# Designing a minibinder for a bacterial CBS domain-containing protein

The site on this bacterial CBS domain-containing protein posed a problem of mixed chemistry. Leucines and phenylalanines lay among histidines and charged groups, across several helices and loops, so a binder had to cover greasy surface without stranding polar atoms away from water.

Target sequence: MLVKNVMRKDVITVERATTLRELMNIFHKYTFHTIPVIEDEKIIGIVELEHLCRVFQPHPLHIHELLKTVPFLQEEERDIFELDITAEMAELCLVDDIMERKFLTVKENATVQEAQRLMKLHQTQRLLVVNKKNNLMGMINLFDIILSLFKEKGIY

Starting binder, a helical design of 65 residues: SMSEEERLLEIARDFKERYGRAHRAIHELVGLAAEDSRYWRLFRAALAEEKRLIDEFVRKVEEVL

Modelled complex:
């Protein structure tokens, strides 16, 4: 069974200049957890619901810079979802400010077993699906793979 | 007496019902939190619940397979 036969093809995308408010409205309207960021028809990053809180931390310190300058805080547990947001931050912050530039892809002609292996190896449940030219073709998650196996066995 | 297929189906039905409620709550709460920061606490709780349900589902499926 190939990834292209299981993947979700109706992918919503955003761009660098998309505001956080626009992004939150897209997440509100659609059921995606991950939204690819596209520039010049290329995937340049992703934004995830779980990462929205990164922007809403009090601003004089980046977590990265704090960890470099105060090493004992590196062991402190942080719940990035305990952040507050204001309407003003939603208008000022862009996708470019919060997007993750490291993302995982799989080829559309790969097997679902290969996709599952990559998910397990990288401790993720979602992959972007690309063609040979690395153009976005869809998204696949672990739940989609499990449901496809159930259909193949006649269970679902 | 329950086959592998029957157990997987039971796991999927239970997950679908519970996950659907948490998933819908997340997407409703992000919309509300865009207008009122007090909803961020509920949004965090819904995300944590969804993650717990996904982890439970994966674990139960792996135990059968």
């Amino acid at each position: 069974m190939l990834v292209k036969n299981v993947m979700r093809k109706d992918v919503i995308t955003v761009e660098r200049a998309t505001t956080l408010r626009e992004l939150m409205n897209i997440f509100h309207k659609y059921t995606f957890h991950t939204i690819p960021v596209i520039e010049d028809e290329k995937i340049i990053g992703i934004v995830e619901l779980e990462h929205l809180c990164r922007v809403f931390q009090p601003h004089p310190l980046h977590i990265h810079e704090l960890l470099k300058t105060v090493p004992f805080l590196q062991e402190e547990e942080r719940d990035i979802f305990e952040l507050d947001i204001t309407a003003e931050m939603a208008e000022l912050c862009l996708v470019d400010d919060i997007m993750e530039r490291k993302f995982l892809t799989v080829k559309e002609n790969a097997t679902v077993q290969e996709a599952q292996r990559l998910m397990k190896l990288h401790q993720t449940q979602r992959l972007l699906v690309v063609n040979k030219k690395n153009n976005l073709m869809g998204m696949i998650n672990l739940f989609d793979i499990i449901l496809s196996l159930f259909k193949e066995k006649g269970i679902y | 007496s329950m086959s592998e297929e029957e157990r997987l189906l039971e796991i999927a039905r239970d997950f679908k019902e519970r996950y659907g409620r948490a998933h819908r709550a997340i997407h409703e709460l992000v919309g509300l939190a865009a207008e009122d920061s007090r909803y961020w606490r509920l949004f965090r709780a819904a995300l944590a619940e969804e993650k717990r349900l996904i982890d439970e589902f994966v674990r139960k499926v792996e135990e059968v397979l």

All structures and outcomes here were computed predictions, and nothing was measured at the bench. Every change was made to the binder, and each mutant was compared with the working design, the best one found up to that point.

## 1. A12->L, H27->F and W40->F

Together, A12->L, H27->F and W40->F gave a better predicted binder, which became the working design. The starting binder had no reliable placement on the target, whereas this mutant settled into one. On its first helix, L12 met target L147, F150 and Y156. Binder F27 nestled among target F27, T31, F32, H33 and L49, with a backbone hydrogen bond to H28. On the second helix, F40 covered target L52, C53 and F56. Each new side chain found hydrophobic company, but their individual contributions could not be separated.

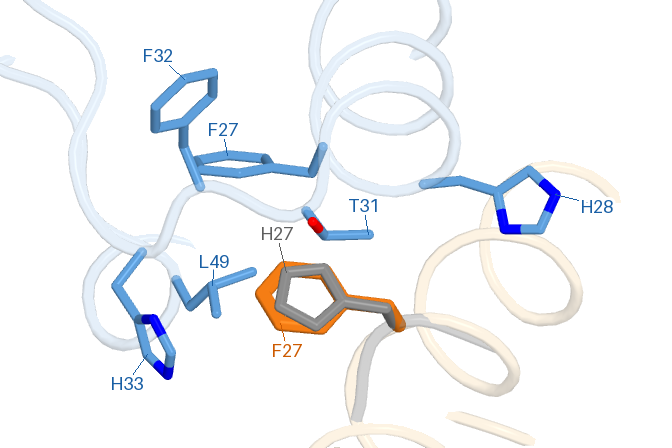
H27->F beside target F27, T31, F32, H33 and L49, with the old binder laid onto the new pose, the old side chain gray, the new one orange and target residues blue. Each close-up shows one of several predicted models, with close polar atoms joined by dashes; some don't hold up in repeat predictions, and the text doesn't count them.

## 2. F40->Y

F40->Y made a poorer predicted binder and was dropped. Phenylalanine had rested against target L52, C53 and F56, but with tyrosine the binder could no longer be placed reliably. The only addition was a hydroxyl, which suggests that this nonpolar patch lacked either room or a hydrogen-bond partner for it.

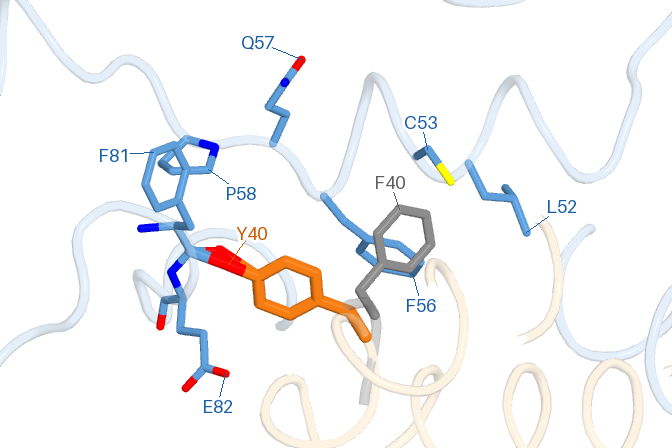
F40->Y with target L52, C53, F56 and Q57.

## 3. A33->S and F40->R

The mutant carrying A33->S and F40->R was also a poorer predicted binder, and neither change was kept. Binder A33 had only grazed target M24, while F40 had occupied the patch around target F56. Afterwards the docking was too uncertain to read. A charged arginine on nonpolar surface was the likelier cause, although the serine was not tested alone.

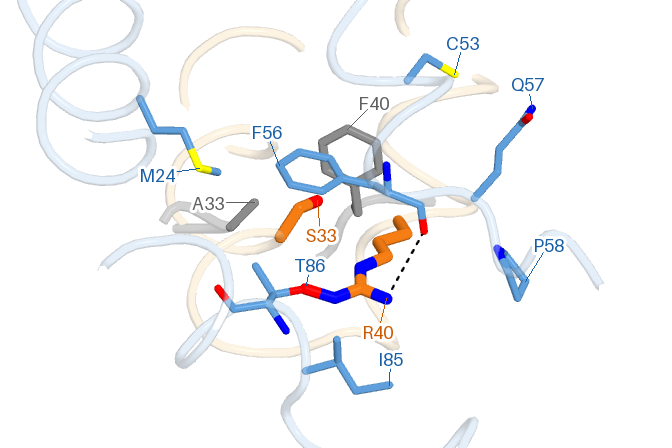
F40->R and A33->S with target M24, C53, F56 and I85.

## 4. L9->A

L9->A yielded a better predicted binder and was carried forward. Leucine on the first helix had leaned on target I155, which alanine scarcely reached, and a salt bridge appeared between binder E4 and target K153. The smaller side chain may have let this end of the helix settle more comfortably.

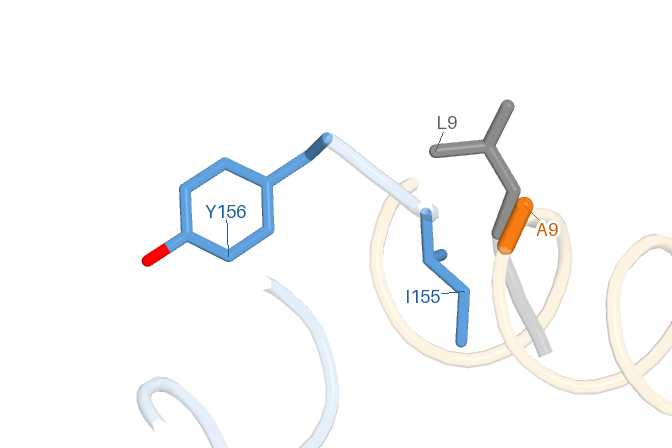
L9->A with target I155 and Y156.

## 5. H23->N and I54->M

With H23->N and I54->M, the mutant was a better predicted binder and replaced the working design. On the second helix, I54 had only brushed target Q125, whereas M54 lay against target F143. Methionine's flexible chain suits aromatic faces and plausibly helped, though it was not tested separately. Binder position 23 went from glancing contact with target T31 and H33 to H33 alone. Nearby, binder I26 gained contact with target L49, while binder F27 drew away from target F27.

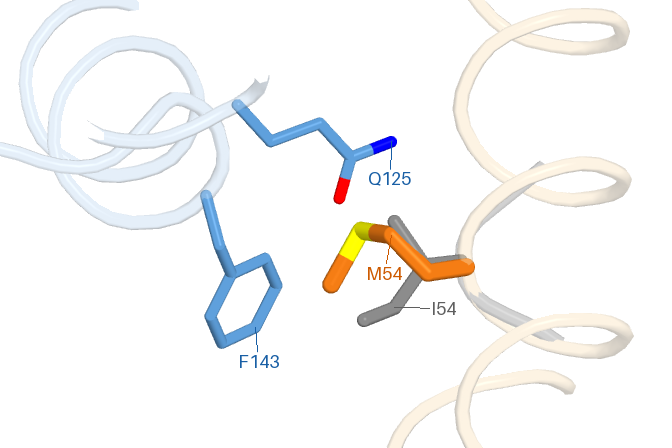
I54->M with target Q125 and F143.

## 6. F40->L

A poorer predicted binder resulted from F40->L, so phenylalanine stayed. The ring had engaged target C53 and F56, but leucine met target I85 instead. Binder F43 picked up target C53, and binder I26 lost target L49. Hydrophobicity alone seemed insufficient here: taken with the tyrosine and arginine results, this pointed to a preference for a flat, wholly nonpolar ring.

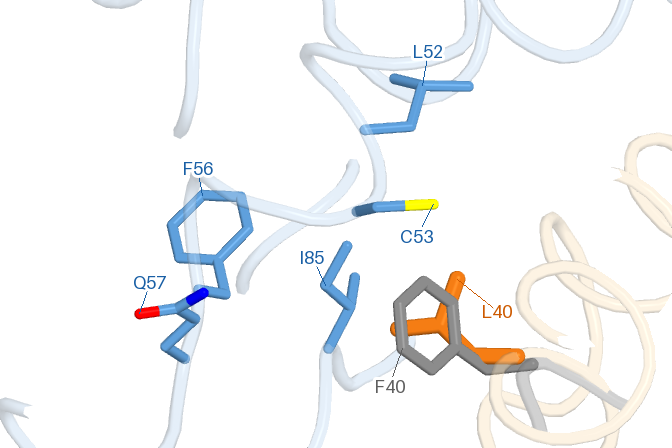
F40->L with target L52, C53, F56 and I85.

## 7. S37->G and V58->L

S37->G and V58->L produced a better predicted binder, and both were adopted. At the start of the second helix, S37 had hydrogen-bonded to target D84, whereas glycine merely skimmed target I85. Binder position 58 contacted target L142 before and after. The binder also lost the E4 salt bridge to target K153 and a hydrogen bond from D55 to target Q125. These contacts did not explain the gain.

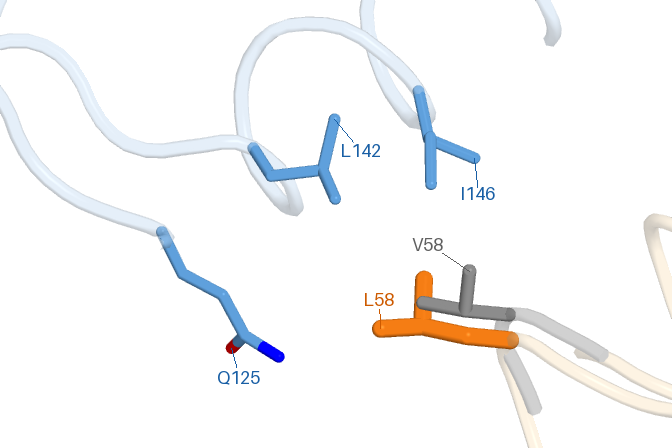
V58->L with target Q125, L142 and I146.

## 8. I26->V, L29->Y and E35->D

Combining I26->V, L29->Y and E35->D gave a better predicted binder, the new working design. Little moved at these first-helix positions: residue 26 stayed at the fringe of target L49, residue 29 had no lasting partner, and the shorter acid at 35 preserved the salt bridge to target R21. Binder D55 regained its hydrogen bond to target Q125, but the source of the improvement remained unclear.

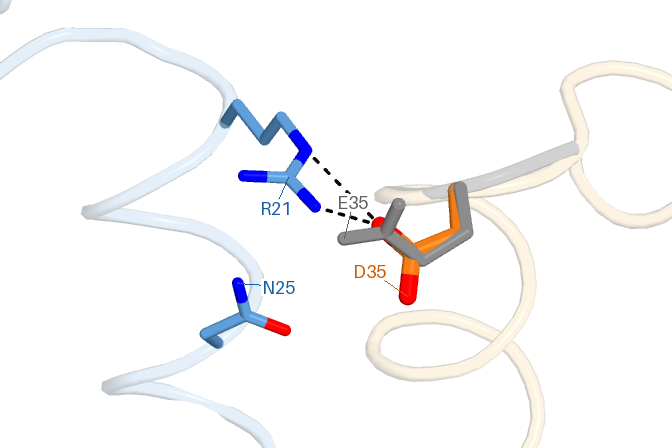
E35->D with target R21 and N25.

## 9. F27->H and E50->Q

F27->H with E50->Q made a far poorer predicted binder, which was discarded. Binder F27 had been surrounded by target F27, T31, F32, H33 and L49. Histidine hydrogen-bonded to the target backbone at F27, Y30 and T31, but stayed packed only against T31 and F32. Binder Q50 kept the glutamate's contacts with target H33, so position 27 was the likelier cause. The new hydrogen bonds, including one from binder N23 to target H33, apparently could not repay the lost nonpolar burial.

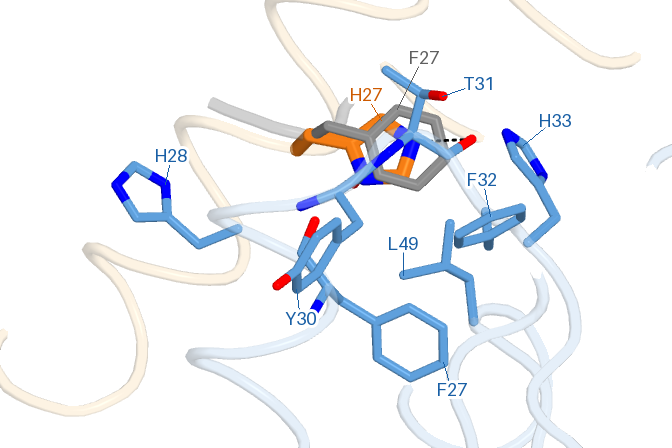
F27->H with target F27, Y30, T31, F32, H33 and L49.

## 10. V30->I and A34->S

After V30->I and A34->S, the mutant was a comparable predicted binder, and the working design stood. Binder I30 met target M24, F27 and H28, just as valine had. Binder S34 retained alanine's contact with target M24, adding a hydrogen bond to N25 and a backbone one to R21. Elsewhere, binder F40 gained target D84 and I85, while binder F43 lost target L52. Gains and losses may have cancelled.

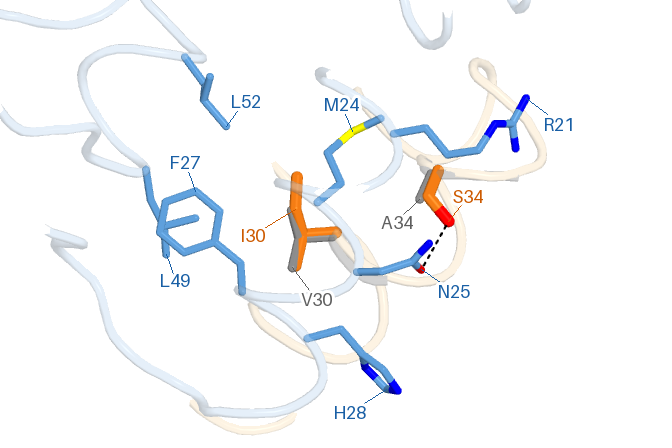
V30->I and A34->S with target R21, M24, N25, F27 and H28.

## 11. F27->I and D35->I

The pair F27->I and D35->I left a far poorer predicted binder and was rejected. Binder I27 held on to target H28 alone, abandoning the pocket that the ring had filled. Binder I35 could not replace aspartate's salt bridge and hardly reached target R21. Either loss could have mattered, and a new salt bridge from binder R41 to target D79 did not compensate.

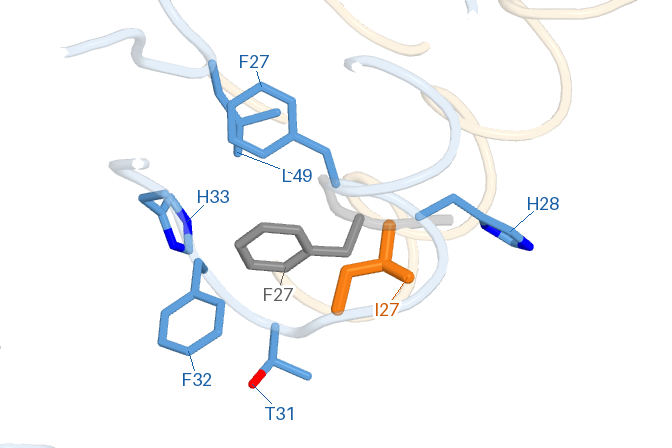
F27->I with target F27, H28, T31, F32, H33 and L49.

## 12. E5->L and F57->I

E5->L and F57->I gave a poorer predicted binder and were not retained. Binder position 5 lay against target I155 with either side chain. On the second helix, however, F57 had spanned target F143, I146 and F150, while isoleucine only grazed F143. Losing the ring's reach across this hydrophobic surface was the more probable explanation.

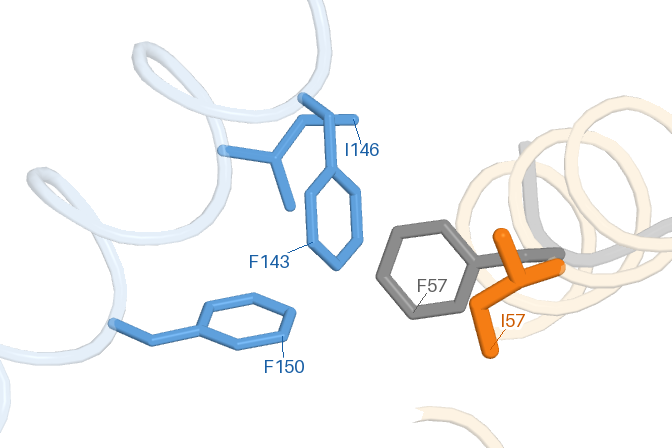
F57->I with target F143, I146 and F150.

## 13. F27->L, E28->A and D35->N

The mutant with F27->L, E28->A and D35->N was a poorer predicted binder and was set aside. Binder L27 kept the backbone hydrogen bond to target H28 but none of the ring's packing. Binder N35 reduced the salt bridge with target R21 to a hydrogen bond, while binder position 28 remained marginal to target H28. The vacated pocket again looked costly, though its effect was entangled with the loss of charge.

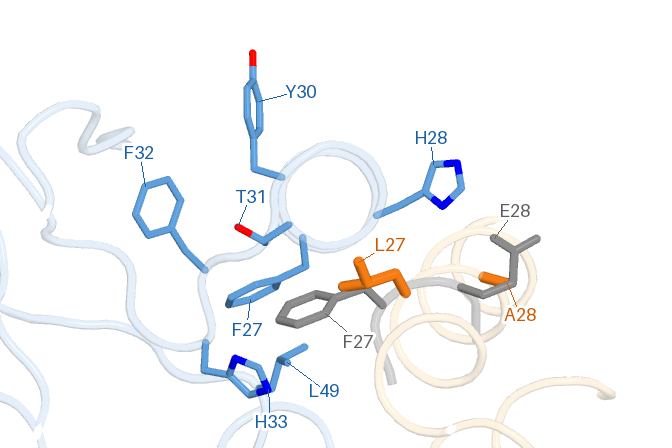
F27->L and E28->A with target F27, H28, T31, F32 and L49.

## 14. L58->M and E62->R

L58->M and E62->R made neither a better nor a poorer predicted binder, so the working design was unchanged. Binder L58 had contacted target Q125 and L142, whereas methionine reached L142, F143 and I146. Binder E62 had faintly touched target K120, and arginine found no stable partner. The bond from binder D55 to target Q125 also disappeared. This end of the helix appeared tolerant of such exchanges.

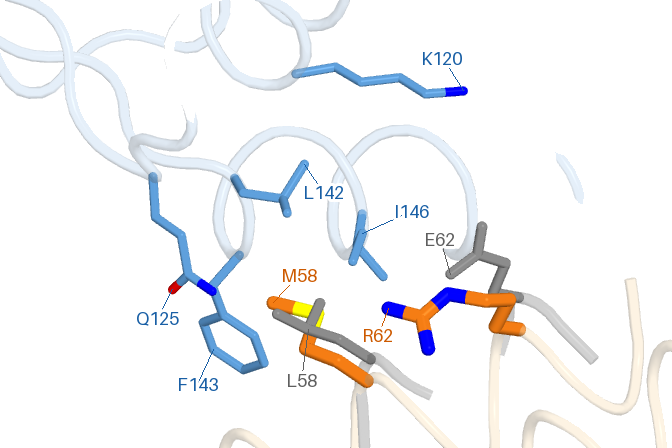
L58->M and E62->R with target K120, Q125, L142, F143 and I146.

## 15. F15->S

F15->S gave a roughly equivalent predicted binder and was not taken up. The ring on the first helix had rested on target F143, while serine made no consistent contact. That interaction seemed dispensable, perhaps because binder M54 and F57 also covered target F143.

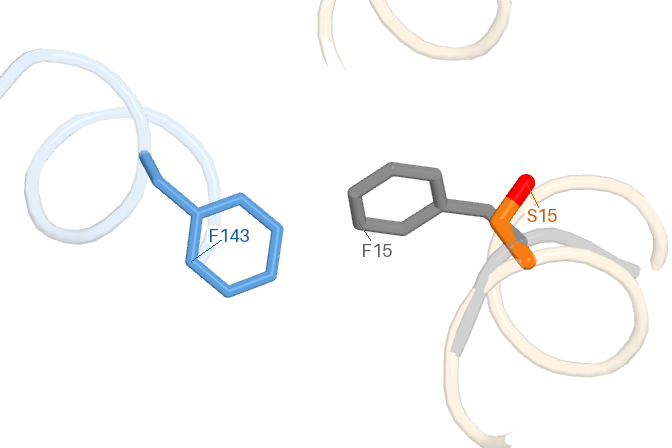
F15->S with target F143.

## 16. G31->A

G31->A resulted in a poorer predicted binder, and glycine was kept. Binder G31 had sat lightly against target M24, N25 and H28. Alanine pressed on target H28, as binder F27 now did too, while binder V30 lost target F27. The added methyl group probably disturbed a close approach between the helices.

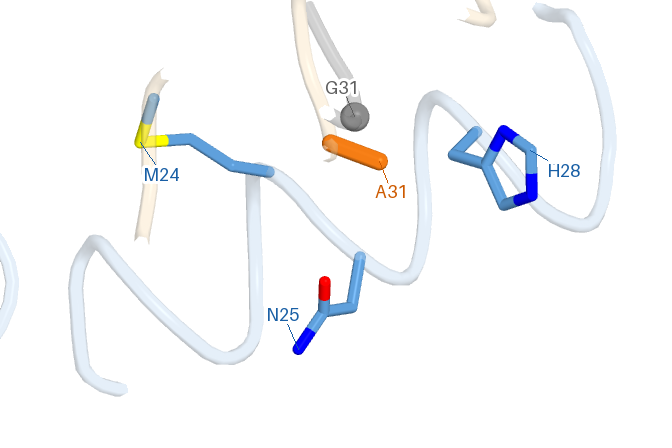
G31->A with target M24, N25 and H28.

## The resulting design

The best design overall was mutant 8, a far better predicted binder than the start, with a confidently modelled interface. It carried L9->A, A12->L, H23->N, I26->V, H27->F, L29->Y, E35->D, S37->G, W40->F, I54->M and V58->L.

Final sequence: SMSEEERLAEILRDFKERYGRANRAVFEYVGLAADDGRYFRLFRAALAEEKRLMDEFLRKVEEVL

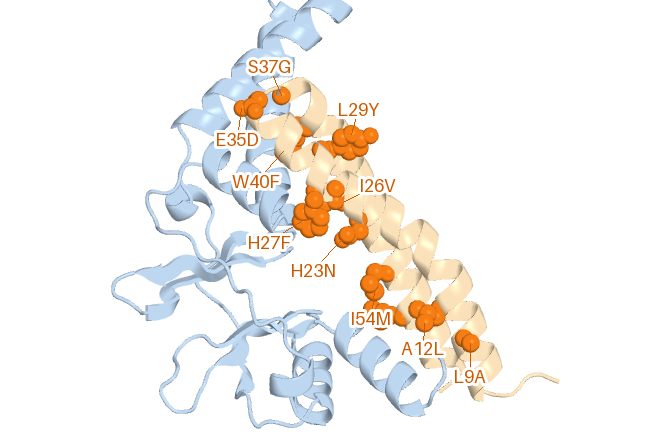
The whole final complex, with the target pale blue, the binder pale orange and side chains that differ from the start as orange spheres.

## What this target wants from a binder

The predictions favored phenylalanine at binder position 27, in the pocket around target F27, F32 and L49; at 40, against target L52, C53 and F56; and at 57, across target F143, I146 and F150. The evidence was cleanest at 40, where tyrosine and leucine each fared worse as lone changes. Every replacement of binder F27 or F57 also lost ground, but always alongside other changes.

Around those rings, the favored design placed nonpolar side chains at binder positions 12, 30, 54 and 58, and an acid at 35 facing target R21, although none was tested in isolation. Lone changes supported small residues elsewhere: alanine over leucine at 9, and glycine over alanine at 31.

The predictions argued against polar or aliphatic substitutes for the rings at 27 and 40, added bulk at 31 and, less certainly, shrinking 57 or neutralizing 35. Extra hydrogen bonds did not reliably improve predicted binding, and appeared to be a poor trade for a well-filled hydrophobic pocket.